# Minibinder variants against a mycothiol-dependent maleylpyruvate isomerase domain protein

The target was a mycothiol-dependent maleylpyruvate isomerase metal-binding domain-containing protein from Actinomycetota.

Target sequence: MIDMTEACTTTAELLAQVSDDQLTAATPCRDMDLGALIAHVGGLALAFEAAARKDFGPLTDTPPTMEGGVDDGWRQAYPSRLAALAQAWRDPAAWQGMSRAGGVDFPAELGGMIALTEVVVHGWDVAVSAGLRYDVPVDVLNVVLPHVAAFAEQGPVEGLFAAPVPVPGDAPVLHRVLGLTGRDPSWPAG

Starting minibinder sequence: MTKKEIKEAILEKGMIDLRDEGNPGAESVEKVLEDLREAGFSEEEAEELAYTHIAMLLYYLYDR

Predicted complex (target, then binder):
Amino acid sequence: MIDMTEACTTTAELLAQVSDDQLTAATPCRDMDLGALIAHVGGLALAFEAAARKDFGPLTDTPPTMEGGVDDGWRQAYPSRLAALAQAWRDPAAWQGMSRAGGVDFPAELGGMIALTEVVVHGWDVAVSAGLRYDVPVDVLNVVLPHVAAFAEQGPVEGLFAAPVPVPGDAPVLHRVLGLTGRDPSWPAG
Amino acid sequence: MTKKEIKEAILEKGMIDLRDEGNPGAESVEKVLEDLREAGFSEEEAEELAYTHIAMLLYYLYDR
């Protein structure tokens, strides 16, 4: 089992810094502006918290949407959802057996790793889109790196998975994680 | 068939079901494992491929 507290706190603190006039900014996720991306993060926090608790229902059974925008009160609510997500995955029982999110059944260990990875990489998507520093701890990145590397070795599948972006051999761990998940670490703020 | 071809076929099948039926993540682990066993994969091969398939589907849903 993996402790997500630092990853969730890092992303929650970024969300609190985004101003309302930035919600239409472009992001590295081509299908989402920043408002849609933040709403997506708020939704996945609820889905994977419910998955950790094995509280199956609409939150685990409904696929995520890439459309729409943030809810009223999101700047207070979504950081609280990320904190609750981290707390739920601190329970060893969350990592046992089978769970569900997005309407997909999966081994709970896989769900936990995907939730951690998504918080980390979408945390960077938010930071770069809002012109904020991204200071996720390296020990979090060292947990994520072998996981994303294993799936990048499968090669791109059309329509399913972005092709890895090459990075220098001596690149920081963050850039290696970003590249393996199909992100260009130099993605420009402008 | 190579492992790469098998993985691509499973992932493409999952994507077809996702798009064509409008129901992302409709396939279960047990259904994927059953399909792979019927195709003649060993239990170990089927489990590895099912795990990979599920992870790719979840990333398709959450990391777009």

Every structure and binding outcome described here was computed, and none comes from a measurement.

## The C-terminal loop and the end of helix 3

The first variant carried D63N, in the binder's short C-terminal loop, and the modelled interface was essentially unchanged. The aspartate had formed a salt bridge with the target's R183, but it also lay against the target's E118, with which it shared both a backbone hydrogen bond and a negative charge. The neutral asparagine hydrogen-bonded to both residues. Giving up an attraction while relieving a repulsion may have been an even trade. The parent sequence kept D63.

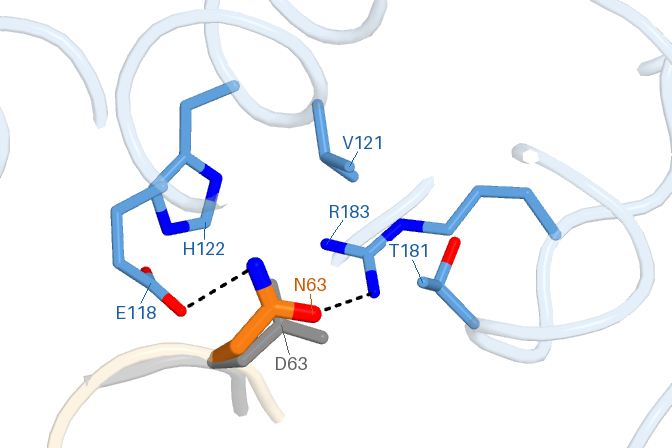
D63N beside target E118 and R183, with the old side chain in gray, the new one in orange and the target's residues in blue. These views use one predicted model apiece and draw its polar contacts as dashes; the text counts only contacts that most of the models share.

With D63W at the same position, the modelled interface deteriorated. Whereas aspartate had a defined place by the target's E118 and R183, the tryptophan could not be positioned reliably. Taken with the asparagine result, this suggested that the site could do without the charge but suited a small polar group better than a bulky ring. The edit was dropped.

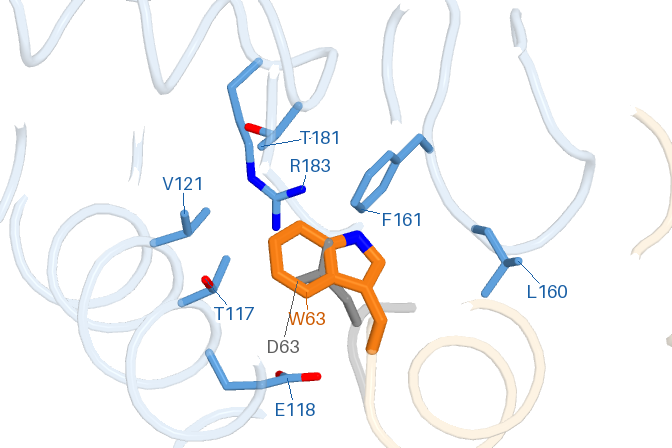
D63W, with target E118, V121, F161 and R183 among the surrounding residues.

L61W, near the end of binder helix 3, left the modelled interface about where it was. Leucine had rested on the target's P64 and G102, while tryptophan kept P64 and exchanged G102 for P63. Aromatic rings often lie comfortably against prolines, so one serviceable contact probably replaced another. Leucine stayed.

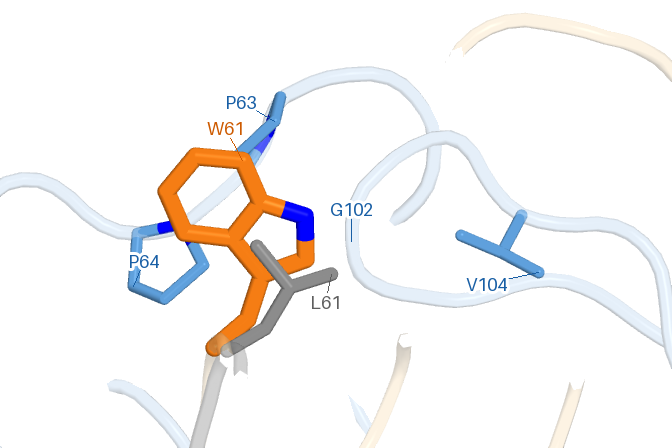
L61W near target P63, P64, G102 and V104.

## The edges of the interface

In binder helix 1, L11F made no appreciable difference to the modelled interface. Leucine had leaned on V157 in a target loop, which the phenylalanine only grazed, and the binder's L57 lost its contact with target V104. The larger hydrophobic side chain thus brought no additional packing, and it was not carried forward.

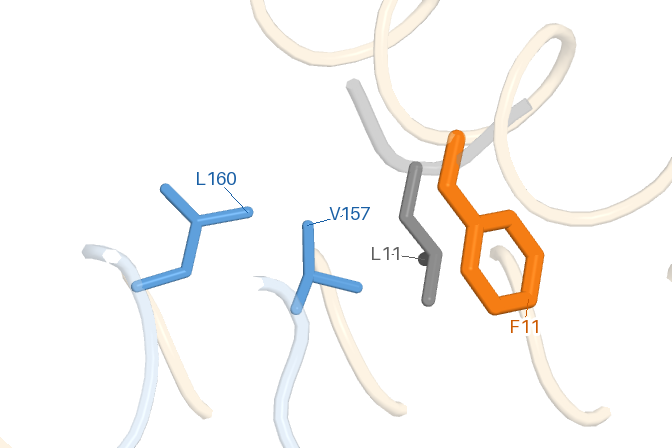
L11F alongside target V157 and L160.

The modelled interface deteriorated with R64A, an edit to the binder's terminal residue. Arginine had lain against the target's M66, whereas the placement of the alanine was uncertain. No salt bridge had been involved, so the cost may have come from a less settled chain end. The parent sequence retained arginine.

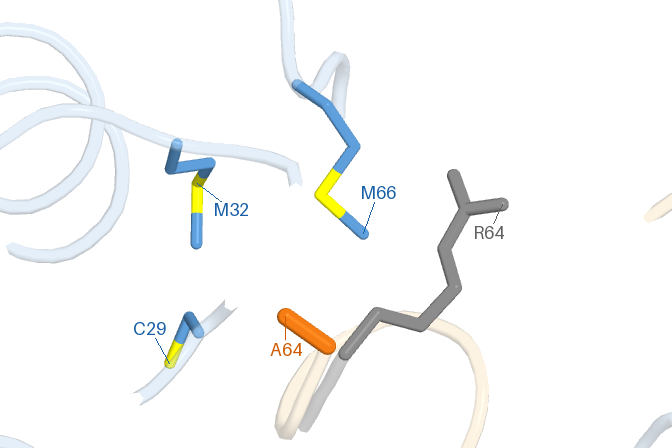
R64A with target C29, M32 and M66.

## The scaffold behind the interface

N23M changed the loop between binder helices 1 and 2, and the modelled interface improved. Neither asparagine nor methionine touched the target consistently, and the only difference elsewhere was that the binder's Y60 came away from target L160. The contacts did not explain the gain. N23M became part of the parent sequence.

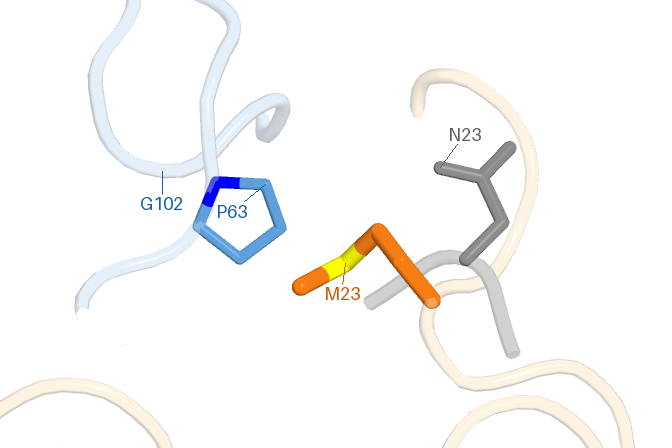
N23M, shown with target P63 and G102.

On that background, L36A in binder helix 2 improved the modelled interface greatly. This position also had no persistent contact with the target, before or after, but the packing changed at a distance. The binder's M15 now met target F161, its R19 reached target L160, and its Y59 settled against target H147, while its M56 left target L160.

One plausible reading is that a smaller side chain let the binder's helices sit differently against each other, presenting helices 1 and 3 more favorably. No single new contact could be credited. L36A was carried forward with N23M.

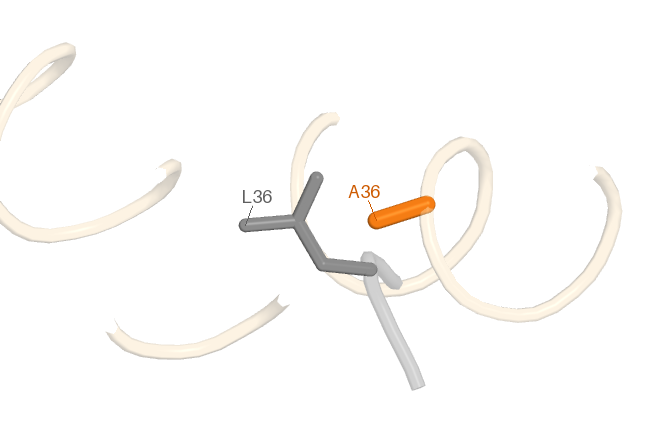
L36A in the binder, with no target residue near enough to be drawn.

## The tip of helix 3 and the tail

With Y62Q, at the tip of binder helix 3, the modelled interface deteriorated sharply. The tyrosine had nestled among the target's L44, F48, P64, G102 and E118. It also hydrogen-bonded to the backbone of target G102 and made backbone hydrogen bonds with target H40 and H122.

Glutamine lost those bonds and merely rested against H40 and E118. Its neighbors loosened too, with binder L61 leaving target P64 and binder D63 losing its packing and backbone hydrogen bond to target E118. A flexible amide apparently could not replace a ring that both filled a partly hydrophobic pocket and held a polar group in position. The edit was discarded.

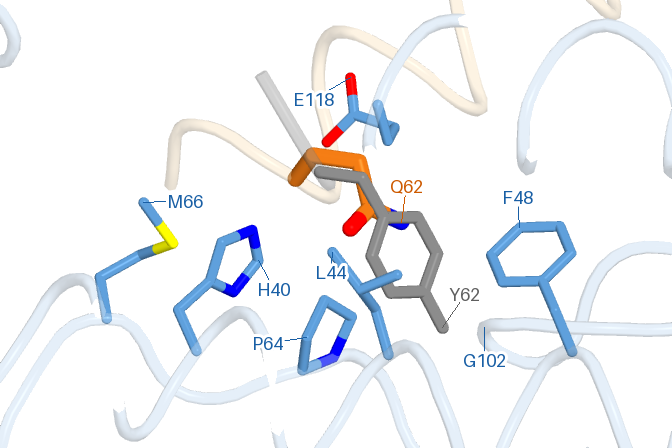
Y62Q among target H40, L44, F48, P64, G102 and E118.

Y62A likewise caused a large deterioration in the modelled interface. Alanine preserved the backbone hydrogen bond to target H40 and a contact with target E118, but reached none of the rest of the pocket. Binder D63 again lost its hold on E118, and binder M15 left target F161, although binder M56 gained target V157. Since a polar replacement and a small nonpolar one fared similarly, the tyrosine side chain probably anchored this whole end of the helix. Y62 remained.

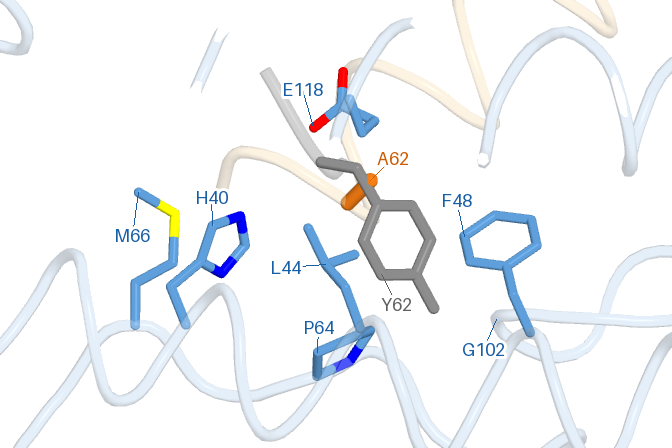
Y62A with target H40, L44, F48, P64, G102 and E118 around it.

The modelled interface held steady with R64S in the binder's tail. Serine lay against the target's M66 as arginine had, so neither length nor positive charge seemed necessary. The contrast with alanine hinted that polarity helped here, though those variants came from different parent sequences. Arginine was kept.

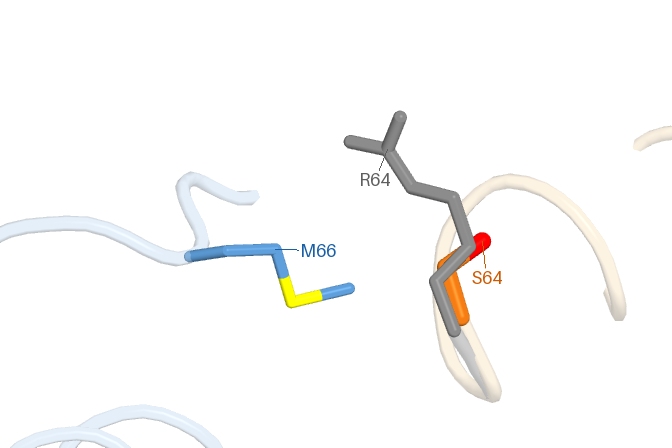
R64S next to target M66.

## The helix 1 flank

I16Y, in binder helix 1, had little net effect on the modelled interface. Isoleucine had only brushed the target's V157 and L160, and tyrosine found no lasting contact. Elsewhere, the binder's T52, M56 and Y59 gained contacts with target F151, V157 and L160, respectively, while its M15, R19 and M56 lost those with target F161, L160 and F151. This looked like a reshuffling over the same hydrophobic patch, and the edit was not adopted.

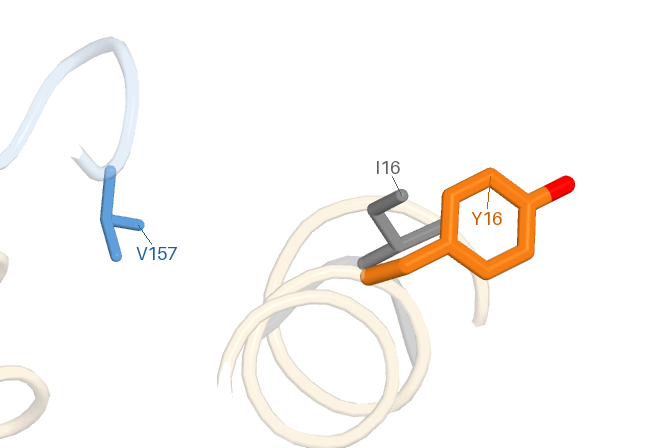
I16Y in the vicinity of target V157.

L18Y, in the same helix, improved the modelled interface markedly. Leucine had made no consistent contact with the target, and tyrosine just reached V104 on a target strand. Meanwhile, the binder's Y59 shifted its packing from target H147 to F161. So light a touch hardly accounted for so large a gain. The ring may also have helped to seat helix 1 within the binder, but the contacts left the cause open. L18Y joined N23M and L36A in the parent sequence.

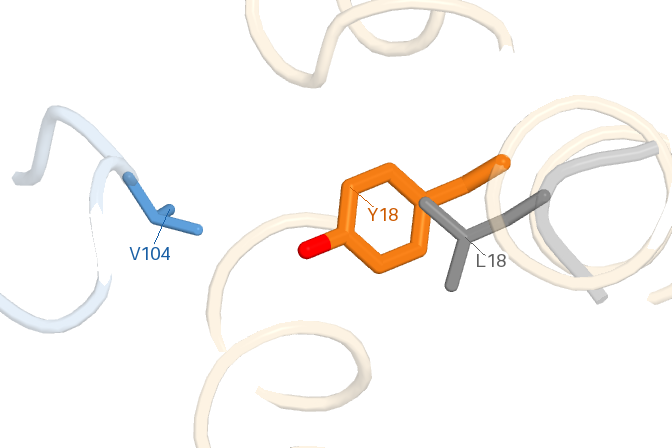
L18Y in the vicinity of target V104.

## The face of helix 3 and the C-terminus

M56E put a charge in the middle of binder helix 3, and the modelled interface stayed much the same. Methionine had lain against the target's F151, V157 and F161. Glutamate kept V157 and added L160, but gave up the aromatic rings. Its methylene groups may have supplied enough packing while the carboxylate stayed within reach of solvent, as is possible at the rim of a hydrophobic patch. The parent sequence kept methionine.

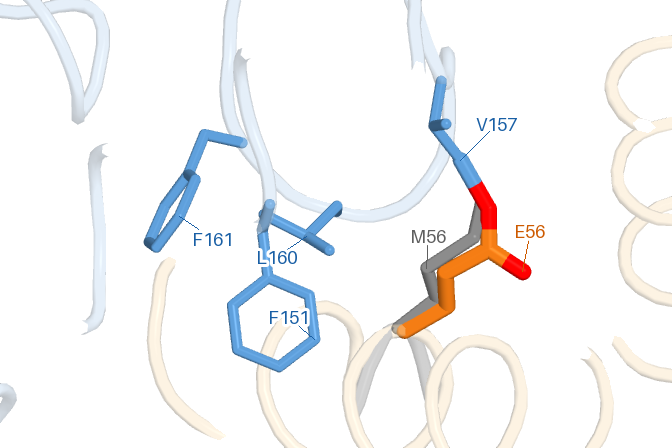
M56E with target F151, V157, L160 and F161.

When the binder's terminal residue was edited by R64I, the modelled interface deteriorated. The residue left the target's M66, settled against target E118 and V121, and formed a backbone hydrogen bond with target R183. Binder D63 came away from E118, losing its packing and backbone bond along with the charge repulsion, and instead touched target M32 and made a backbone hydrogen bond with target H122. Binder Y59 also regained its packing against target H147.

The hydrophobic side chain seemed to draw the tail into a less favorable arrangement despite the new contacts. That reading fitted the other variants here, since polar serine was tolerated and nonpolar alanine was not. R64 stayed.

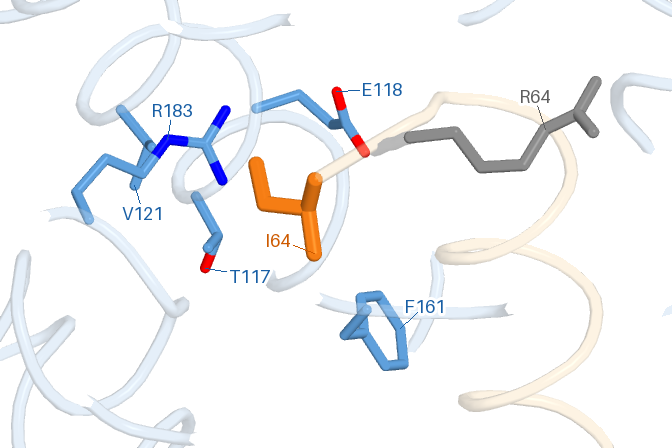
R64I with target E118, V121 and R183, the old binder laid onto the new pose.

A55L, on the target-facing side of binder helix 3, made the modelled interface deteriorate. Alanine had fitted against both L110 and F151 of the target, whereas leucine kept only F151. The binder's neighboring I54 also lost L110, although its Y59 gained packing against target H147. The larger side chain probably held the helix away from a surface that a methyl group had let it approach closely. Alanine was retained.

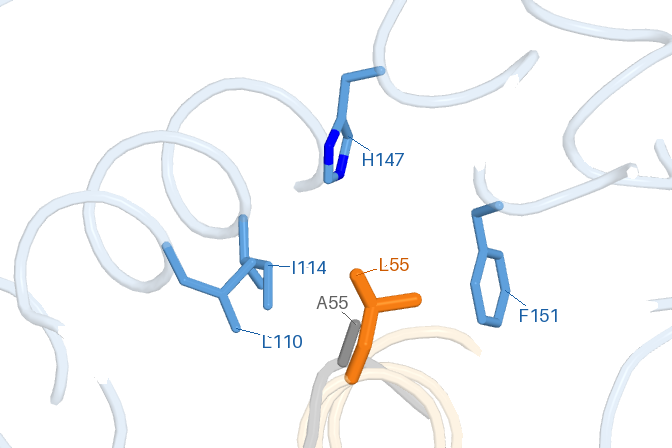
A55L among target L110, I114, H147 and F151.

## What the target's surface asks of a binder

The best design combined L18Y, N23M and L36A. Its modelled interface was greatly improved over the starting one and was predicted with confidence.

Final minibinder sequence: MTKKEIKEAILEKGMIDYRDEGMPGAESVEKVLEDAREAGFSEEEAEELAYTHIAMLLYYLYDR

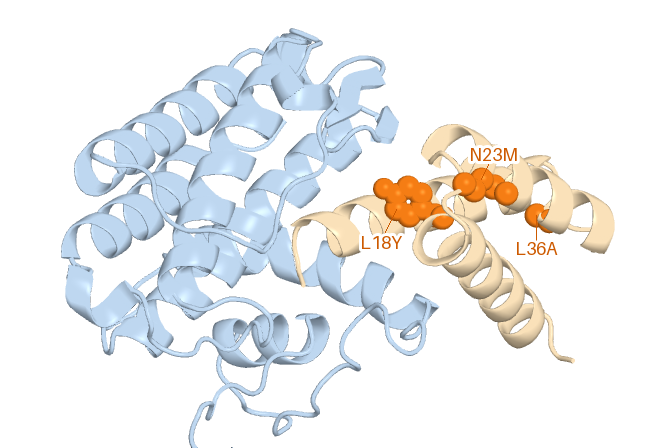
The whole final complex, with the target in pale blue, the binder in pale orange and the side chains changed by L18Y, N23M and L36A as orange spheres.

The predictions favored an interface carried by a largely hydrophobic helix 3. The binder's Y51, I54, L57 and L58 covered the target surface formed by V104, F106, P107, L110 and I114. Its M56, Y59 and Y60 met the patch around target F151 and F161, with Y59 also hydrogen-bonding to target H147. Of these binder positions only 56 was varied, so the case for the others rested on contacts alone.

The clearest predicted preference was for tyrosine at binder position 62, filling the pocket by target L44 and F48 and bonding to the backbone of target G102. Binder position 55 favored a small side chain, position 63 a compact polar one able to engage target E118 and R183, and position 64 a polar one, long or short. Positions 56 and 61 were more forgiving, accepting glutamate and tryptophan, respectively, without benefit. The predictions argued against removing the ring at 62, adding bulk at 55 or 63, or ending the chain with a nonpolar residue.

Behind that face, they favored tyrosine at binder position 18, methionine at 23 and alanine at 36. These residues touched the target lightly or had no steady contact with it, which suggested that predicted binding also depended on how the scaffold supported the contact helix.